The binder covered a patch of beta sheet and neighbouring loops on a DUF4352 domain-containing protein from Arenimonas fontis, a surface where aromatic and aliphatic side chains lay beside polar and charged ones. All structures and binding effects here were computed, so they are plausible estimates rather than measurements.

Target sequence: MARTRGFAVTGASYGYDTHPQTGQRRPYLDIEFRNESQLDIERLWVQVTLRSGGEPWLAQVFNFPVSGGLAAGAEGSARLTPQPGSDWDMKAPPEGQAVRAEVVPFALRTKSAETLLLEGALRPDLADKLPLE

Starting minibinder, 64 residues: NKNRKLVATETFSFKKEDIKSKEHLKLKFLVLYSETQNDYPGYDLEADTYEEGDYYVLRIRIYR

Backbone model:
């Protein structure tokens, strides 16, 4: 499998949103990406590591549809938010520290319903961050 | 939690001959675990892995 099955995360931005009706502040992670493969993509899997003060704070896998699909060569974005009851939903970041995200794509699903692992994701350091074991 | 109830068990297997490396296997399992989380939102999942004959197996027990 060639690197041209690639998919690039081109930006990541951590922030908080205020619910317009309740006033609650909730974290979000906006990611930007580009489909560098020759495939039309419907769903993406990413490993997210949140760092606070330079230290790993939380790590979590997200998988999500790309709204309307993502054609070969196209750019897109997604907003990730805490799943109810997850560590991200329940924990505060370490005191007074900015949160930064490392986002590593590792799998995609095509319009033909094929699920493919991205070749760059077969790295020991990514695999060591898996929640299974 | 002793009071939770097992509501489902999902089992996924791969032939060992189809697996390139330990890292390859872990990523395949992670895709399936993540999909299972989406299928059972709010449930408590426990995953384990084992080998059976010529297969690697992921077993996910789902509790409420």
């Amino acid at each position: 499998m060639a690197r041209t099955r690639g998919f690039a995360v081109t930006g990541a931005s951590y922030g908080y949103d205020t619910h317009p009706q309740t006033g609650q502040r909730r974290p979000y992670l906006d990611i930007e990406f580009r489909n560098e493969s020759q495939l039309d993509i419907e769903r993406l899997w990413v490993q997210v590591t949140l760092r606070s003060g330079g230290e790993p704070w939380l790590a979590q896998v997200f998988n999500f549809p790309v709204s309307g699909g993502l054609a070969a060569g196209a750019e897109g974005s997604a907003r990730l938010t805490p799943q109810p009851g997850s560590d991200w939903d329940m924990k505060a970041p370490p005191e007074g520290q900015a949160v930064r995200a490392e986002v590593v794509p590792f799998a995609l699903r095509t319009k033909s319903a094929e699920t493919l692992l991205l070749e760059g994701a077969l790295r020991p350091d990514l695999a060591d961050k898996l929640p299974l074991e | 939690n002793k009071n939770r109830k097992l509501v489902a068990t999902e089992t996924f297997s791969f032939k060992k001959e189809d697996i390139k490396s330990k890292e390859h296997l872990k990523l395949k399992f992670l895709v399936l675990y993540s999909e299972t989380q989406n299928d059972y939102p709010g449930y408590d999942l426990e995953a384990d892995t084992y080998e059976e004959g010529d297969y690697y197996v992921l077993r996910i027990r789902i509790y409420r």

The starting binder, the first baseline, met the target through its helix. Its L27, F29, L30 and V31 lay across target W45, V61, F106, L117, L122, L130 and L132. Binder S34 and N38 hydrogen-bonded to target N63, and binder E35 formed a salt bridge with target R109.

The first binder mutant carried S to D at position 21 and K to S at position 28, and was predicted to boost binding. The new loop aspartate paired with target R3, where serine had made no lasting contact. Binder F14, H24 and V31 also reached target M1, perhaps because the target's N-terminus settled closer. Both mutations entered the baseline.

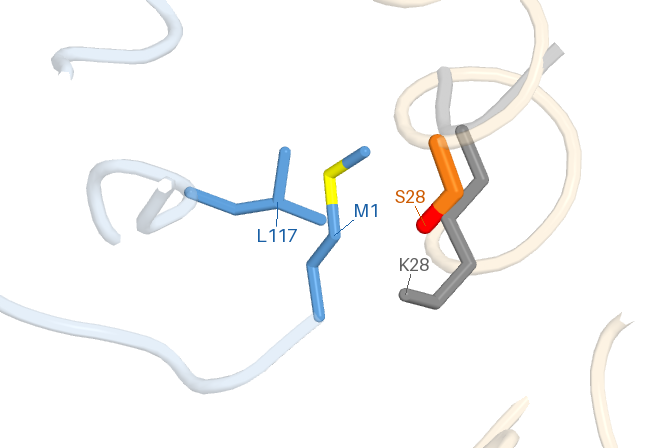
K to S at position 28 near target M1 and L117, with the old side chain gray, the new one orange and target residues blue. Here and below, any dashes link polar atoms that lie close in one sampled model; only those that persist from model to model count as bonds in the text.

With H to K at position 24 and L to M at position 30, computed binding went down sharply. Binder H24 had hydrogen-bonded to the backbone of target M1 and leaned on target L117, while binder L30 had rested against target V61, F106 and L130. The mutant could not be placed reliably, leaving the cause open.

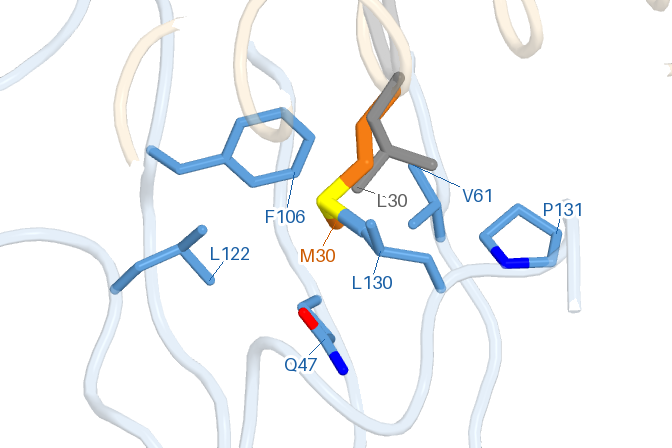
L to M at position 30, with target Q47, V61, F106, L122, L130 and P131.

Combining F to W at position 14, F to L at position 29, A to P at position 47 and L to E at position 58 was predicted to diminish binding. Binder positions 29 and 58 lost touch with target L132, and the tryptophan only grazed target M1. Position 47 made no lasting contact either way, though proline may have strained its strand.

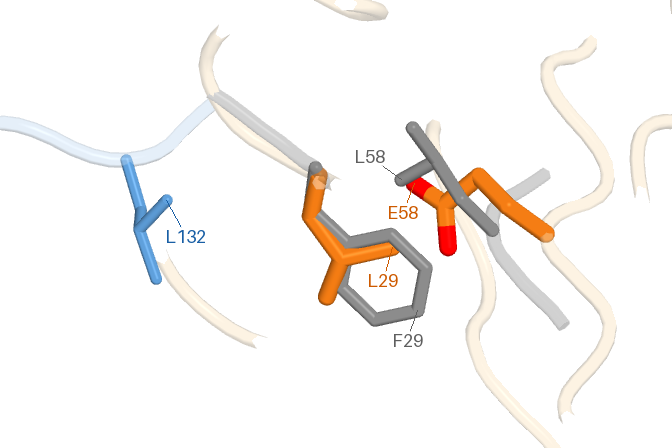
F to L at position 29 and L to E at position 58, with target L132.

The next mutant had S to I at position 28, L to E at position 30, S to A at position 34 and E to Q at position 35. Computed binding fell steeply, and no dependable complex emerged. Plausible causes were a charge facing hydrophobic target V61 and F106, loss of the hydroxyl bonded to target N63, and loss of the charge paired with target R109.

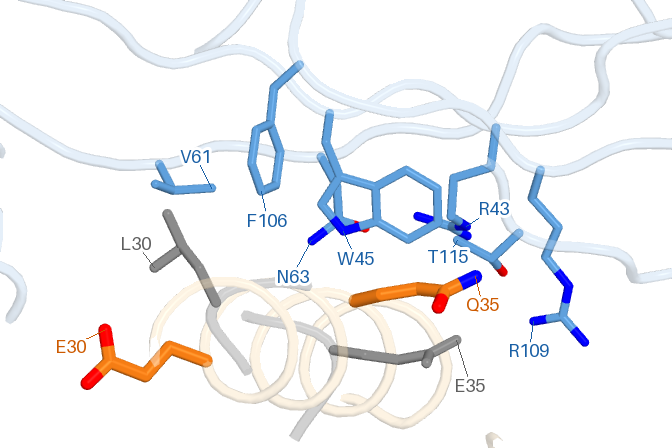
E to Q at position 35 and L to E at position 30, with target W45, V61, F106 and R109.

S to L at position 28 with L to K at position 30 was predicted to diminish binding greatly. The binder's placement became uncertain. Its serine had only brushed target M1 and L117, so the likelier cause was a charged lysine replacing the leucine among target V61, F106 and L130.

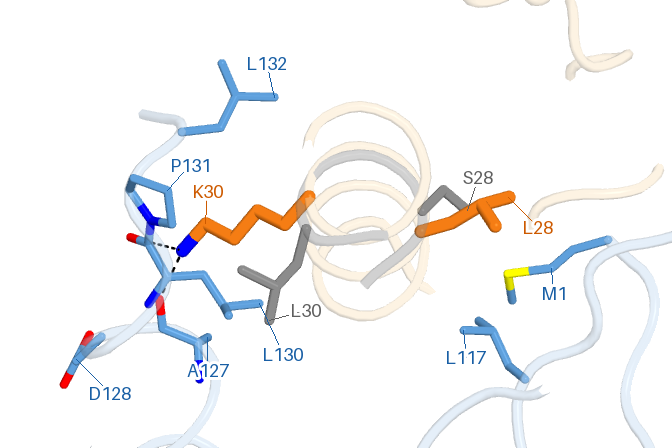
L to K at position 30 and S to L at position 28, with target M1, L117 and L130.

After F to Y at position 14, H to F at position 24, L to A at position 32 and E to D at position 35, computed binding went down. The new phenylalanine touched target M1, R3 and L117 but lacked histidine's hydrogen bond, and binder positions 14, 31 and 32 let go of target M1. The shorter aspartate kept the bridge to target R109 and bonded to target N63, but no longer lay against target W45.

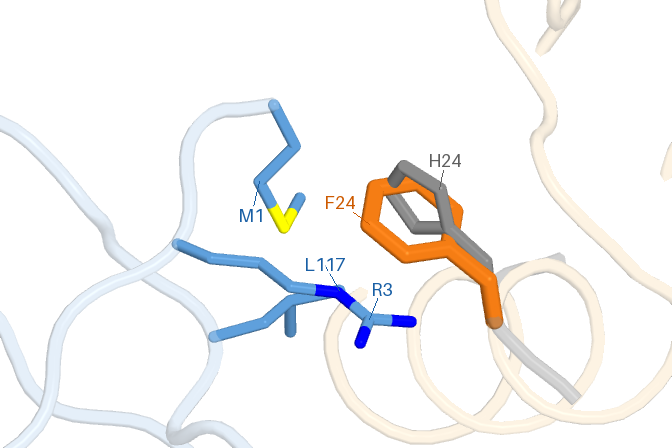
H to F at position 24, with target M1, R3 and L117.

L to A at position 30 and V to A at position 31 together were predicted to diminish binding. The larger side chains had covered target M1, W45, V61, F106 and L130. The binder now sat differently, its A30 against target L126 and its A31 against target F106, suggesting that the lost bulk had helped seat the helix.

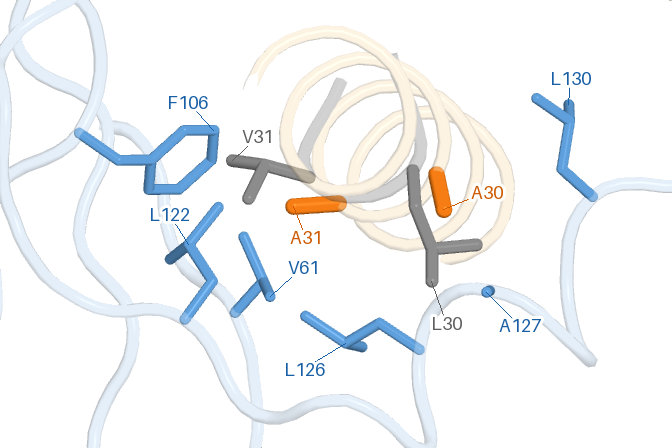
V to A at position 31 and L to A at position 30, with target V61, F106 and L126, the old binder overlaid on the new pose.

A mutant with S to A at position 28, S to T at position 34, N to Q at position 38 and L to M at position 58 sent computed binding far down. It gave no trustworthy arrangement. Binder S34 and N38 had both bonded to target N63, and threonine's extra methyl may have crowded that site, though this mutation was not isolated.

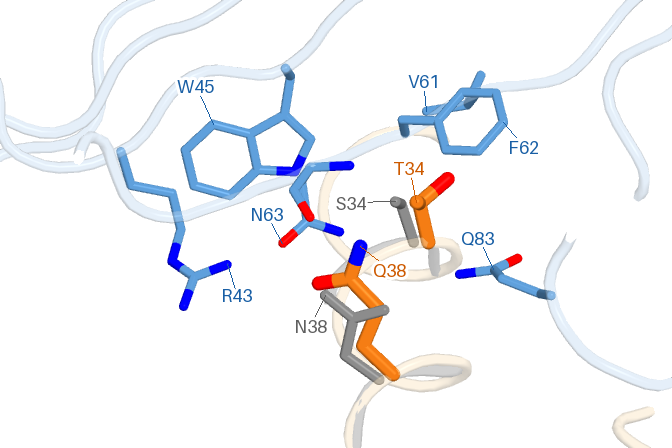
S to T at position 34 and N to Q at position 38, overlaid on the earlier pose, with target V61, N63 and Q83.

Pairing L to V at position 27 with E to Y at position 35 was predicted to diminish binding severely. No reliable complex was available to inspect. Valine may have fallen short of target F106, L117 and L122, which leucine had reached, and tyrosine could not replace the salt bridge to target R109.

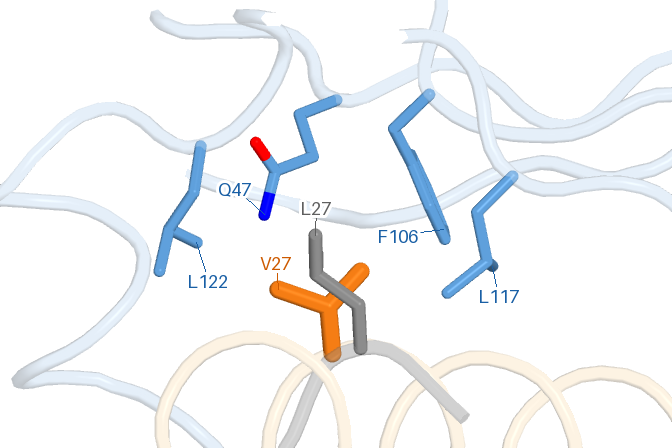
L to V at position 27, overlaid on the earlier pose, with target Q47, F106, L117 and L122.

With E to Q at position 23, L to M at position 30, N to Q at position 38 and L to A at position 58, computed binding was essentially unchanged. Methionine kept leucine's hydrophobic partners, and binder Q38 still bonded to target N63. Binder position 23 shifted from target L122 to R123, and the bridge to target R3 disappeared. The baseline stayed, but this tolerance pointed toward lysine at position 24 as the trouble in the earlier M30 mutant.

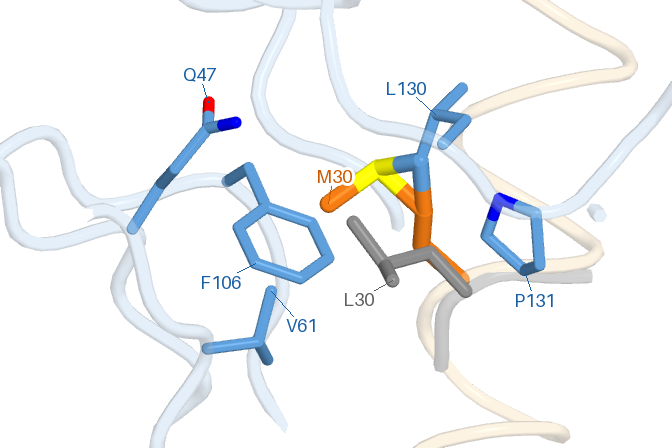
L to M at position 30, with target Q47, V61, F106, L130 and P131.

The next mutant combined L to P at position 32, T to V at position 36, Q to E at position 37 and R to Q at position 64. Computed binding went up strongly. Binder E37 formed a salt bridge with target K129, where glutamine had had no steady partner, and binder E23 gained a hydrogen bond to the backbone of target L122. Proline gave up leucine's contact with target M1, the bridge to target R3 was lost, and binder positions 36 and 64 stayed off the interface. The new charge pair was a plausible contributor, but no mutation could be credited alone. All four joined the baseline.

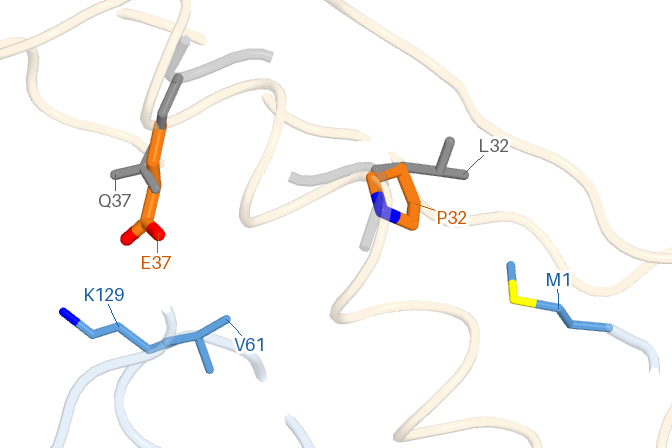
Q to E at position 37 and L to P at position 32, with target M1, V61 and K129.

K to E at position 22 and S to L at position 28 left computed binding about level. Leucine sat more fully against target M1 and L117, but binder position 22 lost its hold on target E133, and binder H24 lost its bond to target M1. Gains and losses may have cancelled, and neither mutation was kept.

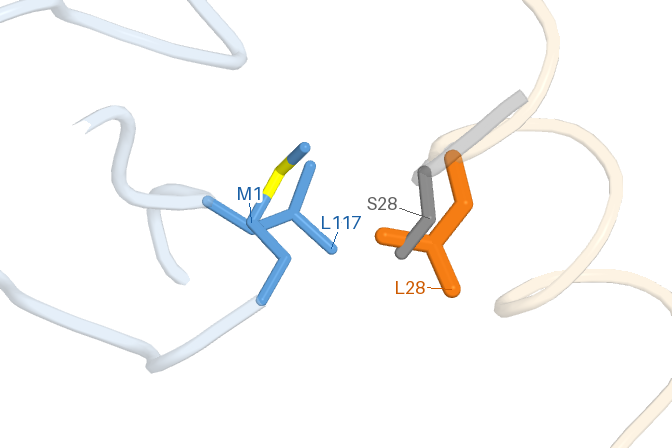
S to L at position 28, with target M1 and L117.

Together, L to G at position 27, V to L at position 31, S to P at position 34 and E to K at position 37 were predicted to diminish binding drastically. The binder found no credible placement. Glycine removed a hydrophobic side chain, proline lacked serine's hydroxyl for target N63, and lysine put a like charge near target K129. Any of these could have contributed.

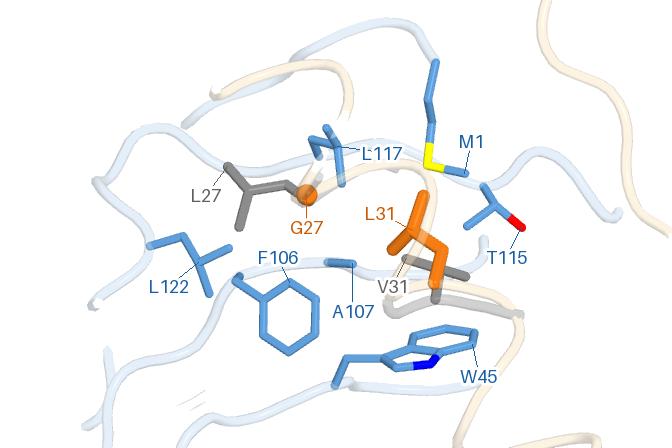
V to L at position 31 and L to G at position 27, overlaid on the earlier pose, with target W45, F106, L117 and L122.

On changing K to E at position 26 and S to G at position 28, computed binding went down. Lysine's long chain had lain along target L122 and L132, whereas glutamate only skimmed L122. Glycine kept serine's faint contacts but may have loosened the helix.

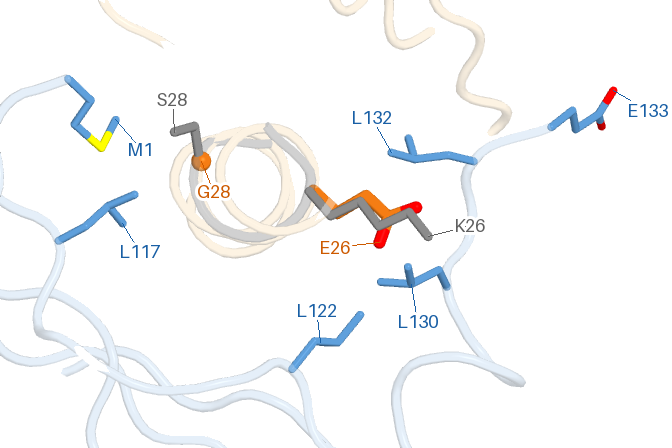
K to E at position 26 and S to G at position 28, with target M1, L117, L122 and L132.

I to T at position 19 with E to W at position 37 was predicted to diminish binding. The bridge to target K129 vanished and the binder repositioned, its tryptophan lying against target W45, F106, A107 and T115. That new packing apparently did not repay the loss of the earlier arrangement. Binder position 19 touched the target only lightly in either form.

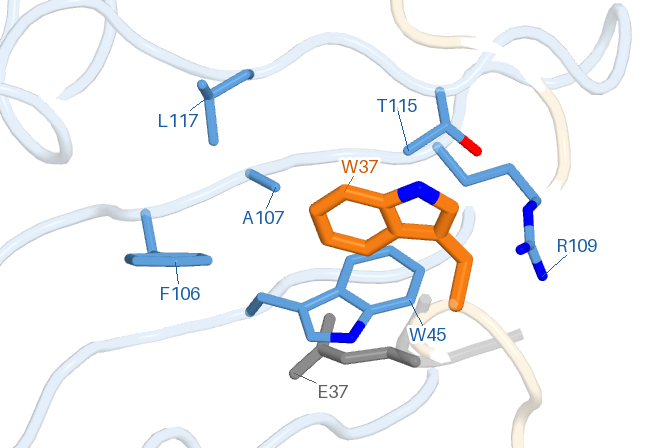
E to W at position 37, with target W45, F106, A107 and T115, the old binder overlaid on the new pose.

For L to G at position 27 plus L to Y at position 30, computed binding dropped a long way. Glycine hardly reached target F106, L117 and L122. Tyrosine spread more widely than leucine and bonded to the backbone of target L126, so either its extra contacts could not offset the gap at binder position 27 or its bulk was itself a burden.

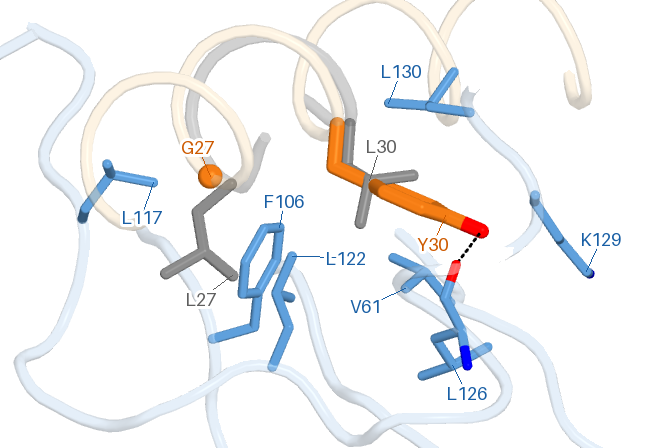
L to Y at position 30 and L to G at position 27, with target F106, L117, L122, L126 and L130.

L to M at position 27 with T to I at position 49 was predicted to boost binding. Methionine kept target F106, L117 and L122 and also reached target A121. On a binder strand, isoleucine settled against target L132, where threonine had only grazed target P131. Binder S28 and S34 gained hydrogen bonds to the target backbone. Both mutations seemed to extend hydrophobic coverage, and both entered the baseline.

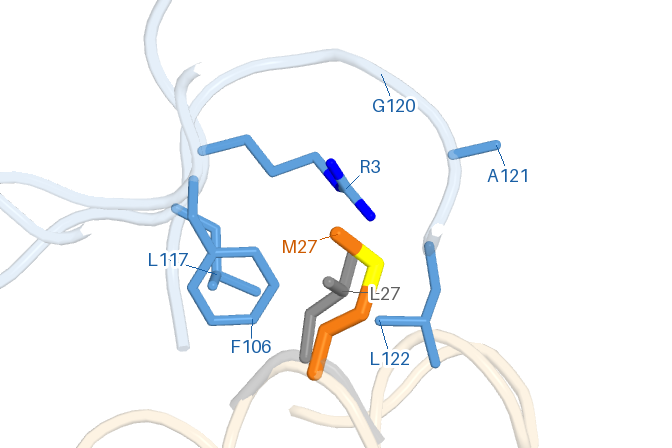
L to M at position 27, with target F106, L117, A121 and L122.

With F to K at position 14, E to P at position 35, E to Q at position 37 and P to K at position 41, computed binding went down heavily. No convincing complex formed. The mutations removed the acidic partners of target R109 and K129, a likely cost, and replaced the side chains resting on target M1 and Q83.

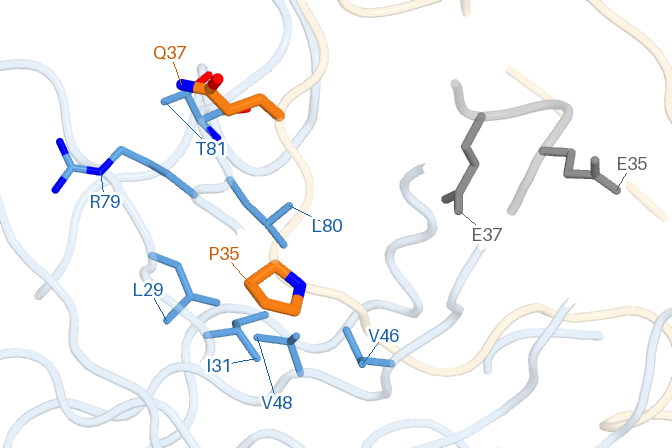
E to P at position 35 and E to Q at position 37, overlaid on the earlier pose, with target L29, I31, V46, V48 and R79.

The best design was the baseline carrying D21, M27, S28, P32, V36, E37, I49 and Q64. It was predicted to bind far better than the start, with a confidently modelled interface.

Final sequence: NKNRKLVATETFSFKKEDIKDKEHLKMSFLVPYSEVENDYPGYDLEADIYEEGDYYVLRIRIYQ

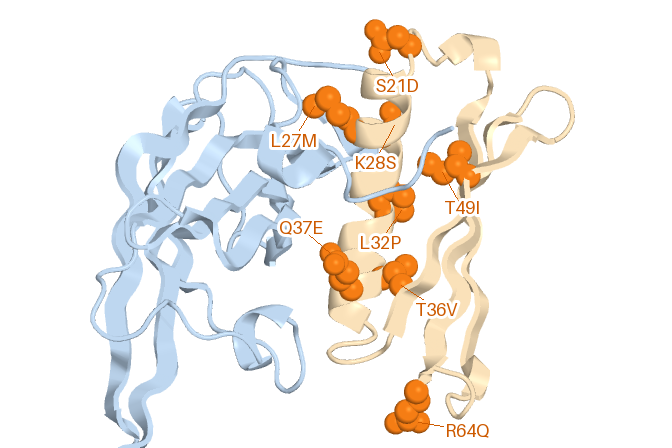
The final complex, with the target pale blue, the binder pale orange and side chains that differ from the start as orange spheres.

The predictions favored a helix with substantial hydrophobic side chains over target F106 and its neighbours: methionine or leucine at binder position 27, leucine or methionine at 30, and valine at 31. Beside them, they favored glutamates at binder positions 35 and 37 for target R109 and K129, and serine at 34 with an amide at 38 for target N63. At the edges, the preferred design used binder H24 to bond to target M1, and binder K26 and I49 to cover target L132.

Mutants fared worse when they shrank binder positions 27, 30 or 31, put a charge at 30, or replaced S34, E35 or E37. Added contacts from a bulky aromatic at 30 or 37 brought no predicted gain in the mutants that carried them. Because mutations always came in groups, each preference for a single position remained an inference.